The target was an SCP2 domain-containing protein from Bacillaceae.

Target sequence: MIEAVKTFLVKIKEQGHVLPLIHQADVQINLRCEEQTIQLMIKNGTIMSLQNSEAQPTKYEITGTPAAMKKLLEGTEWLRVLEQQRQLKVTAPLRTTLLLESLFFLTKAQNHPLAKII

Starting minibinder sequence: MDLFRIFYPADAKTYAYQGEKDGIDYLYIYDKETSELLEEIETLDVYFEMYEKNGNWYIELYDYNDKVYRTIQIN

A model of the two together, with the target as the first chain:
């Protein structure tokens, strides 16, 4: 999971169209997969990952299998689709979920139409 | 202006942000090539969907009863 998160962070920082979404966001959410927990933090116009003692308390989380988390972080499937298929569980406000879905989607290899299945 | 969602289909000529300004929710549609704001459409503060059909991209705006009241083609 940590390798997929690092790759995601590199790719998303290259996407100029996401900067307006990150600029004023204040988000802390735990990604949980088996025994691993990695926190994503968006604050002060910056997006980063935190582990262990660096992570701050939050009630927001995305929990799932290694395979589902990989799909999410690589942008090969929509967060809402993975949740509807019960491959992930999301505990977060709607606007936070929509923001994160937008960010994860933009790391997707450009291949096409996801929308009509939802 | 507070943006919290982007619709950025790879094969469309436009892209859109979902956001809020002064307590009102909007959909902002931009030209990909020029980065020019093409439309600012007031929406309700609800979830709504984007989908593809026959090579065209659409955004469906929902009311509080989950009924579509407007469909916008963004390519």
């Amino acid at each position: 999971m940590i390798e997929a998160v690092k790759t995601f962070l590199v790719k998303i920082k290259e996407q100029g169209h996401v900067l307006p979404l990150i600029h004023q966001a204040d988000v802390q959410i735990n990604l949980r997969c088996e025994e691993q927990t990695i926190q994503l933090m968006i604050k002060n116009g910056t997006i980063m990952s935190l582990q262990n003692s660096e992570a701050q308390p939050t009630k927001y989380e995305i929990t799932g299998t290694p395979a589902a988390m990989k799909k999410l972080l690589e942008g090969t499937e929509w967060l809402r689709v993975l949740e509807q298929q019960r491959q992930l569980k999301v505990t977060a406000p709607l606007r936070t979920t929509l923001l994160l879905e937008s960010l994860f989607f933009l790391t997707k290899a450009q291949n096409h139409p996801l929308a009509k299945i939802i | 202006m507070d943006l919290f969602r982007i619709f950025y289909p790879a094969d469309a000529k436009t892209y859109a942000y979902q956001g809020e300004k002064d307590g009102i929710d909007y959909l902002y549609i931009y030209d990909k090539e020029t980065s020019e704001l093409l439309e600012e459409i007031e929406t309700l503060d609800v979830y709504f969907e984007m989908y593809e059909k026959n090579g065209n991209w659409y955004i469906e705006l929902y009311d509080y009863n989950d009924k579509v009241y407007r469909t916008i083609q963004i390519n």

Every structure and binding outcome described here was computationally predicted rather than measured.

The Leu3→His + Glu52→Trp design had far lower predicted affinity than the starting binder, which remained the reference, the best design so far and the basis for further mutations. Binder Leu3, on the first strand, had grazed target Pro20 and Leu21, and binder Glu52 had grazed target Lys116. The mutant could not be placed reliably on the target, and the effects of the two mutations could not be separated.

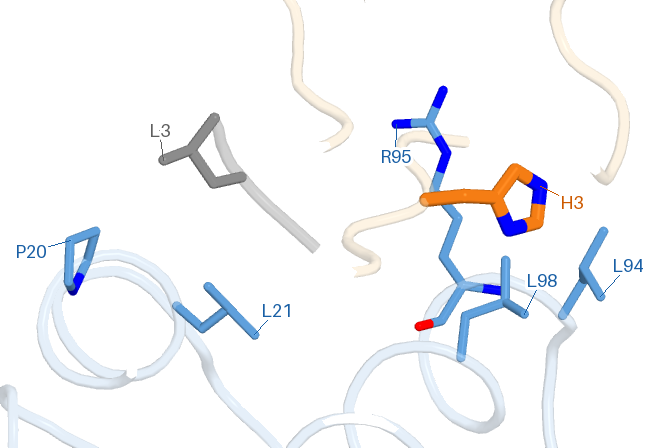
Leu3→His is overlaid on the earlier pose, with the old side chain gray, the new one orange, and target Pro20, Leu21, Leu94, Arg95 and Leu98 blue. Each close-up shows one of several predicted models, with close polar atoms joined by dashes; the description keeps to bonds found in a majority of the models.

When Phe4→Glu was examined, modelled binding was greatly diminished. Binder Phe4 had rested against target Arg95 and Leu98, with a hydrogen bond between its backbone and that of target Leu99. With glutamate, no dependable binding mode emerged. Since glutamate can form the same backbone bond, the loss probably came from replacing a broad nonpolar ring with a charge that is costly to bury.

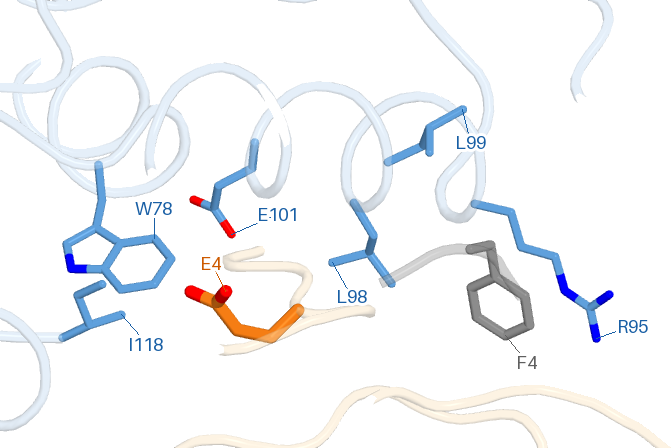
Phe4→Glu is overlaid on the earlier pose among target Trp78, Arg95, Leu98, Leu99, Glu101 and Ile118.

Leu3→Ser seemed to hurt predicted binding. Binder Leu3 had made only light contact with target Pro20 and Leu21, yet replacing it left the binder's placement uncertain. A polar hydroxyl may have been a poor match for these two nonpolar helix residues.

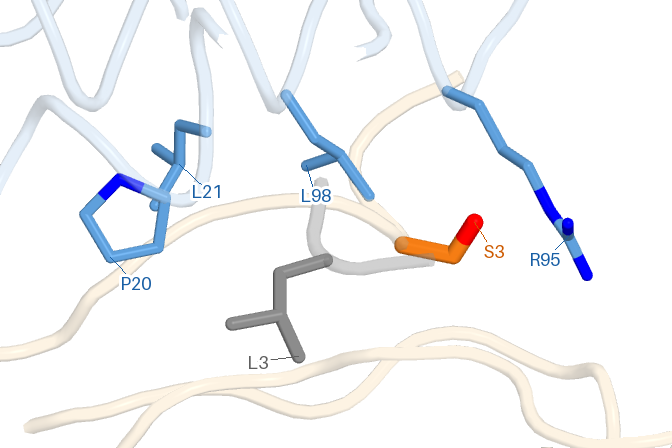
Leu3→Ser is overlaid on the earlier pose beside target Pro20, Leu21, Arg95 and Leu98.

The Asp2→Arg + Leu3→Ala design had higher predicted affinity and became the reference. Binder Arg2 lay against target Gln24, which the aspartate had hardly reached, while binder Ala3 nestled against target Pro20 and Leu21 and formed a backbone-to-backbone hydrogen bond with Pro20. The binder shifted: among other changes, its Tyr47 gained a hydrogen bond to target Arg80 and its Glu20 lost a salt bridge to target Arg95. A small nonpolar side chain at position 3 may have let the strand approach more closely without serine's polarity, although neither mutation was tested alone.

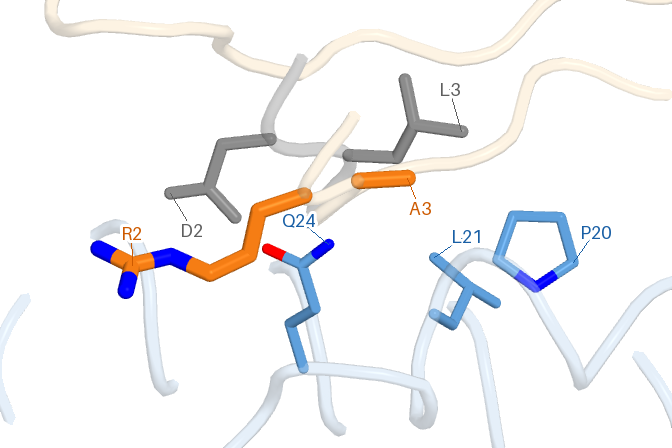
Asp2→Arg + Leu3→Ala is shown with target Pro20, Leu21 and Gln24.

With Phe4→Val + Tyr17→His, computed binding was sharply diminished. In the reference, binder Phe4 lay against target Arg95, while binder Tyr17 covered target Pro20 and Leu21 and hydrogen-bonded to the backbone of target His17. The mutant gave no trustworthy complex. Both replacements were smaller and could have removed useful packing, so either might have been responsible.

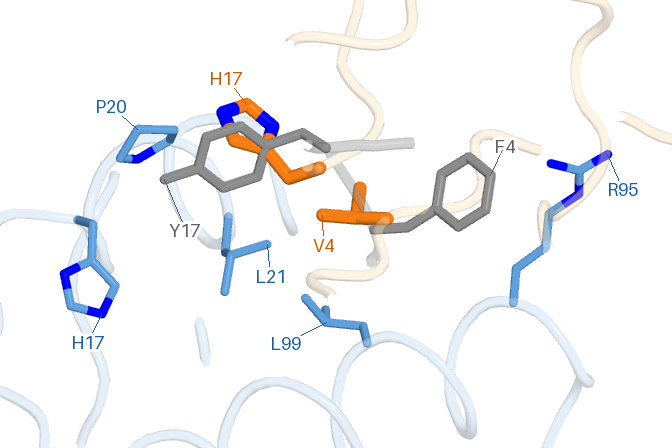
Phe4→Val + Tyr17→His is shown with target His17, Pro20, Leu21, Arg95 and Leu99.

Ile6→Gln appeared to hurt predicted binding severely. Binder Ile6 had fitted against target His17, Ser102 and Leu106, with its backbone hydrogen-bonded to Ser102, whereas the glutamine design had no well-defined position on the target. This single mutation suggested that the site needed nonpolar packing, which a flexible side chain ending in a polar amide supplied poorly.

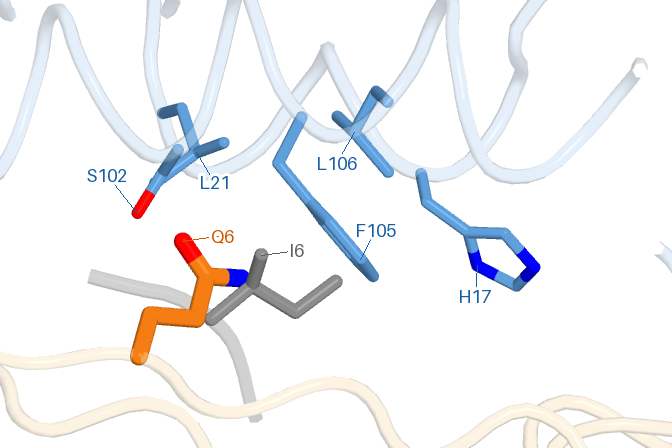
Ile6→Gln is overlaid on the earlier pose among target His17, Leu21, Ser102, Phe105 and Leu106.

For Phe4→Leu + Met50→Val, expected affinity was far below that of the reference. Binder Phe4 had engaged target Arg95 and Leu99, while binder Met50 had made no consistent target contact. The mutant's binding mode was unresolved. Leucine may have been an inadequate substitute for the flat aromatic ring, though an effect of Val50 on the binder's own fold could not be excluded.

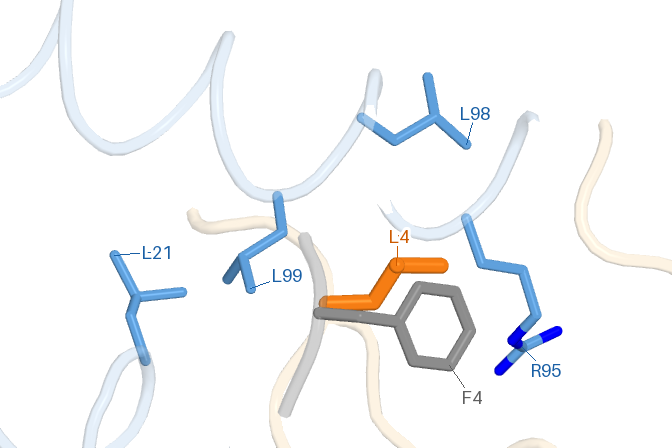
Phe4→Leu is shown with target Leu21, Arg95, Leu98 and Leu99.

When Asp45→Ser + Met50→Phe was examined, modelled binding was diminished. Binder Ser45 lost the aspartate's marginal contact with target Arg95, and binder Phe50 only brushed target Ile117. Elsewhere, binder Tyr47 lost its hydrogen bond to target Arg80 and its packing against target Leu98, and binder Glu49 lost a salt bridge to Arg80. These losses may have outweighed a regained contact between binder Phe4 and target Leu98.

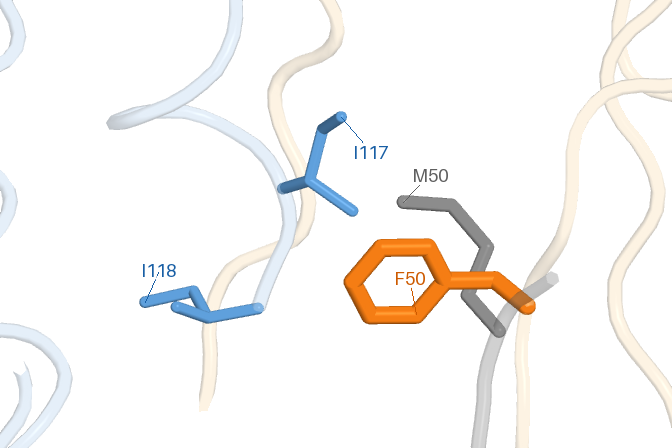
Met50→Phe is shown with target Ile117 and Ile118.

Phe4→Leu + Ala10→Leu seemed to do great harm to predicted binding. Binder Leu4 still met target Arg95 but lacked the backbone hydrogen bond to target Leu99, while binder Leu10 gained contact with target His112. Packing was also lost between binder Met1 and target Pro20, and between binder Ile6 and target Ser102. Both designs carrying Leu4 had thus fared much worse, which implicated the loss of the ring without isolating it.

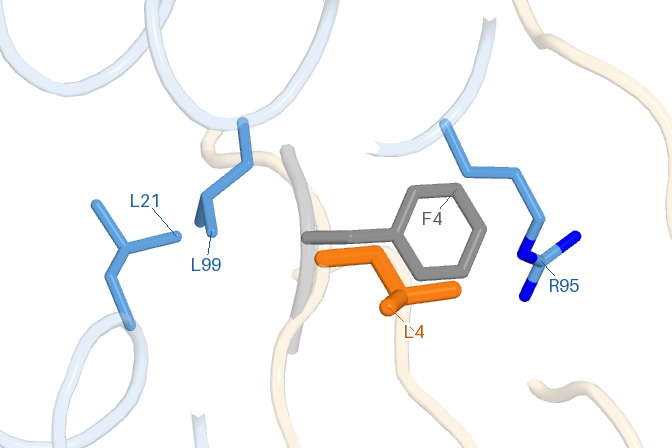
Phe4→Leu is shown with target Leu21, Arg95 and Leu99.

The Ala10→Glu + Trp57→Tyr design had predicted affinity similar to the reference and was not carried forward. Neither binder position contacted the target consistently, before or after mutation. Binder Phe4 gained packing against target Leu98, while binder Tyr47 lost its own contact with Leu98 and its hydrogen bond to target Arg80, changes that may have roughly offset each other.

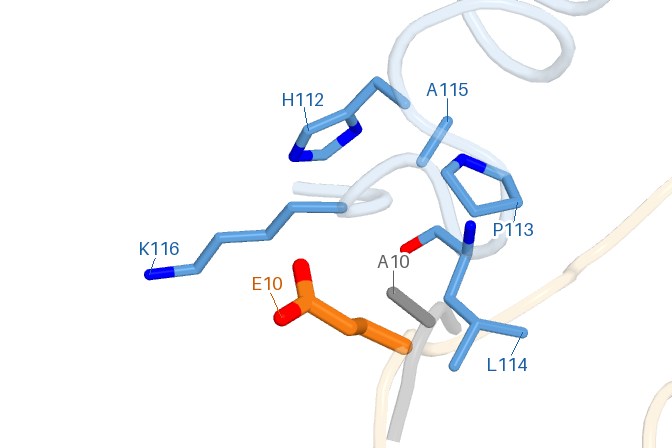
Ala10→Glu is shown with target His112, Pro113, Leu114, Ala115 and Lys116.

With Phe7→Gln + Ala10→Glu, computed binding was enhanced, and this design became the reference. Binder Gln7 lightly touched target Trp78, where the phenylalanine had made no lasting contact, and position 10 still had no steady partner. The gain may have been indirect, since binder Arg5 formed a salt bridge with target Glu101 and binder Phe4 regained target Leu98. Some contacts were lost, including that of binder Tyr17 with target Leu21 and the hydrogen bond from binder Tyr47 to target Arg80. Glu10 had brought no evident benefit alongside Tyr57, making Gln7 the likelier contributor, but it was not tested alone.

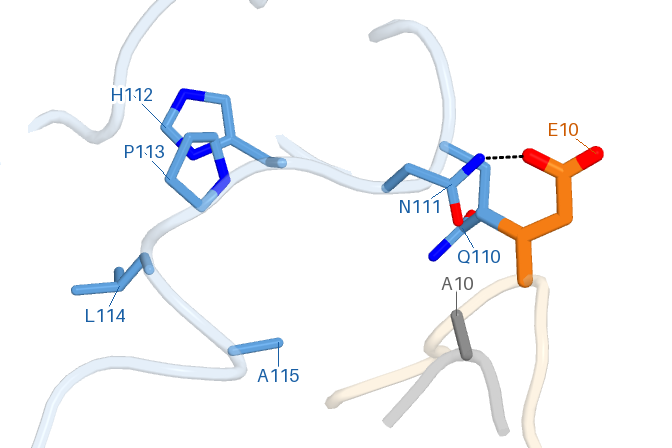
Ala10→Glu is shown with target Gln110, Asn111, His112, Pro113, Leu114 and Ala115.

Asp66→Ser seemed not to matter for predicted binding, and the reference was kept. Neither residue at this binder loop position engaged the target consistently, so the lost charge probably had little role at the interface.

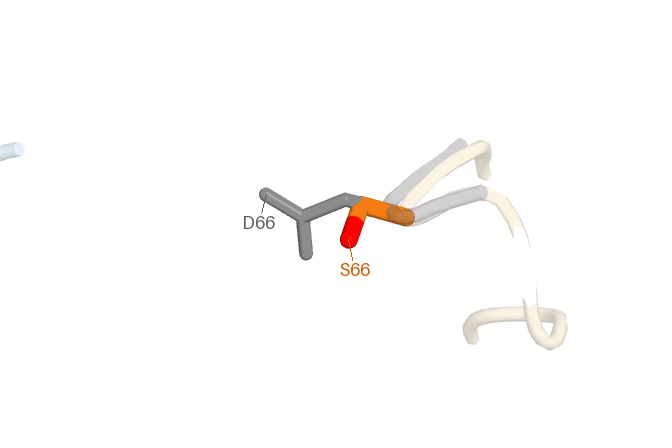
Asp66→Ser is shown with no target residue near enough to be drawn.

The Tyr47→Leu design had much lower modelled affinity than the reference. Binder Tyr47, on the fifth strand, had leaned against target Arg80 and Leu98, and with leucine there the complex could not be modelled with confidence. The reference already lacked the tyrosine's hydrogen bond to Arg80, so the loss more likely reflected the reach and flat face of the ring, which suit packing against both arginine and leucine.

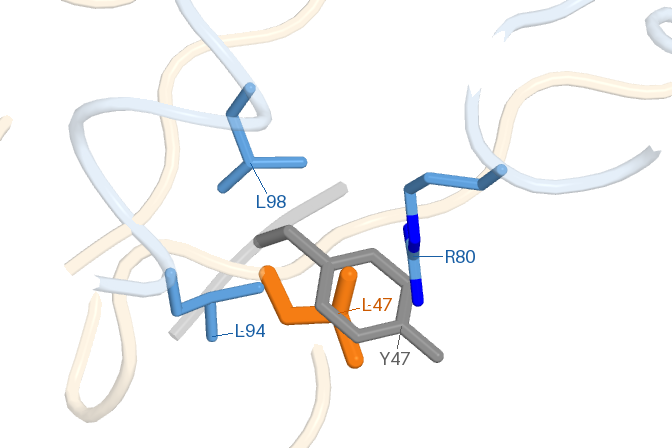
Tyr47→Leu is overlaid on the earlier pose beside target Arg80, Leu94 and Leu98.

When Phe4→Glu + Gln7→Phe was examined, predicted binding was greatly diminished. Binder Phe4 had contacted target Arg95, Leu98 and Leu99, and binder Gln7 had skimmed target Trp78. No reliable arrangement was found for the mutant. Glu4 alone had been very damaging in the starting binder and was probably so again, although restoring Phe7 may have added to the loss.

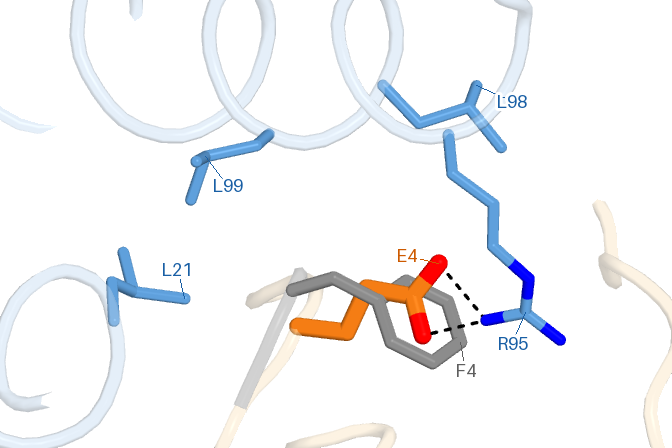
Phe4→Glu is shown with target Leu21, Arg95, Leu98 and Leu99.

Asp25→Arg appeared to hurt computed binding badly. Binder Asp25, on the third strand, had formed a salt bridge with target Arg95. The new arginine found no stable partner on the target, and the binder adopted a different pose. Reversing the charge probably turned an attraction to Arg95 into a repulsion.

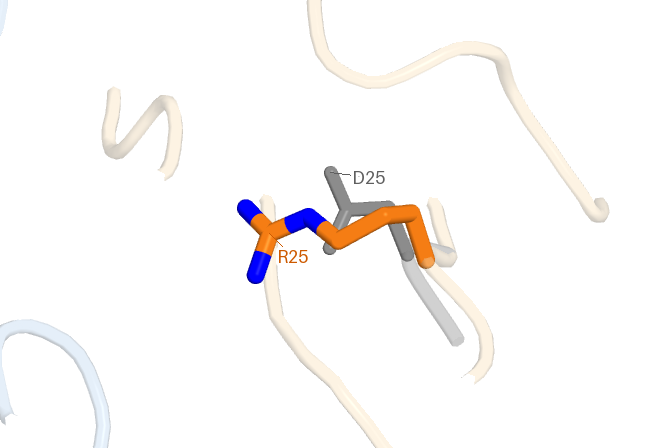
Asp25→Arg is shown with the old binder overlaid on the new pose and no target residue near enough to be drawn.

The Val46→Gly design had higher predicted affinity and became the reference. Binder Val46, in a loop, had made glancing contact with target Leu94 and Leu98, and glycine kept only the touch on Leu98. These contacts did not explain the gain. Glycine's greater backbone freedom may have eased the loop between binder Asp45 and Tyr47, but this remained conjecture.

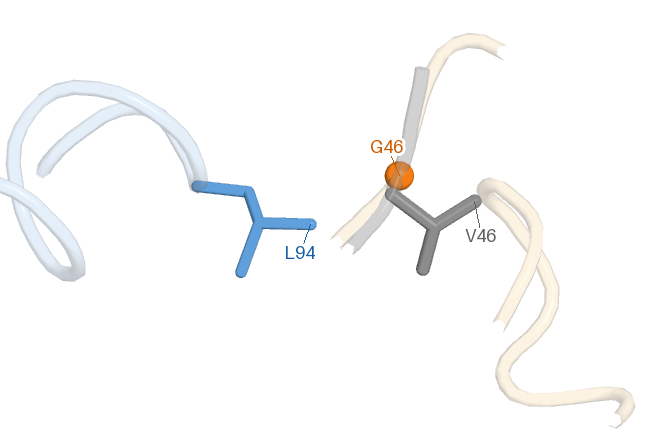
Val46→Gly is shown with target Leu94.

With Ala3→Leu + Arg5→Phe, modelled binding was strongly diminished. Binder Leu3 contacted target Leu21 and Ile118 but lacked alanine's packing and backbone hydrogen bond with target Pro20. Binder Phe5 lay against target Arg95, Leu98 and Leu99, removing a positive charge close to target Arg80 but also the salt bridge to target Glu101. The binder shifted, and its Phe4 left target Arg95 and Leu98 for target Gln24. The added nonpolar bulk apparently displaced the first strand, though the share of each mutation was unknown.

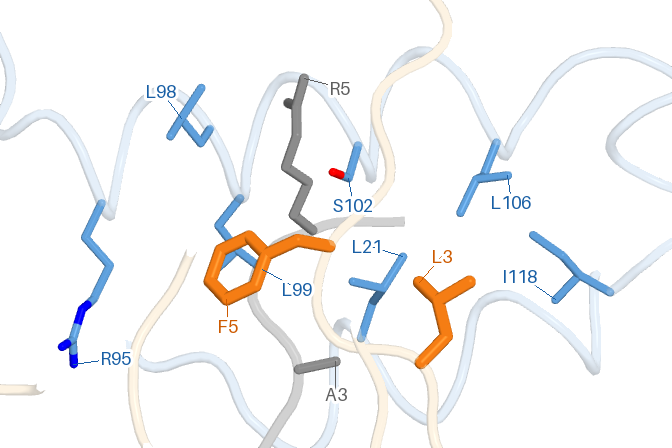
Ala3→Leu + Arg5→Phe is shown with target Leu21, Arg95, Leu98, Leu99, Ser102, Leu106 and Ile118.

The best design overall carried Asp2→Arg + Leu3→Ala + Phe7→Gln + Ala10→Glu + Val46→Gly. It was predicted to bind far better than the starting binder, and its interface was modelled with confidence.

Final sequence: MRAFRIQYPEDAKTYAYQGEKDGIDYLYIYDKETSELLEEIETLDGYFEMYEKNGNWYIELYDYNDKVYRTIQIN

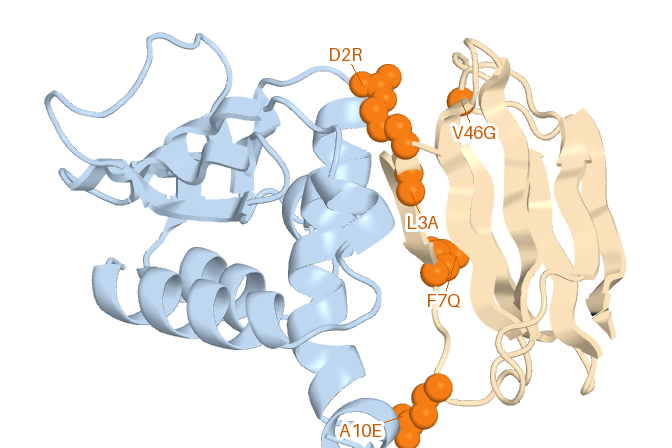
The whole final complex is shown with the target pale blue, the binder pale orange, and side chains that differ from the start as orange spheres.

Taken together, the predictions favored a binder whose first strand lay closely against the target's helices, with backbone hydrogen bonds from binder positions 3, 4 and 6 to target Pro20, Leu99 and Ser102, respectively. The preferred side chains were an aromatic Phe4 against target Arg95 and Leu98, and a nonpolar Ile6 against target His17, Ser102 and Leu106. Beyond that strand, single mutations supported an acidic Asp25 opposite target Arg95, an aromatic Tyr47 against target Leu98, and glycine over valine at binder position 46.

Paired mutations gave less direct support for a small nonpolar Ala3 against target Pro20 and Leu21, Arg2 beside target Gln24, Arg5 paired with target Glu101, Gln7 near target Trp78, and Tyr17 spanning target His17 and Pro20. In the final model, binder Asp45 and Glu49 added salt bridges to target Arg95 and Arg80, respectively.

The predictions disfavored polar replacements at binder positions 3, 4 and 6, aliphatic substitutes for the rings at 4 and 47, a positive charge at 25, and bulky nonpolar residues introduced together at 3 and 5. Overall, they favored close nonpolar and aromatic packing, flanked by acidic residues facing the target's arginines.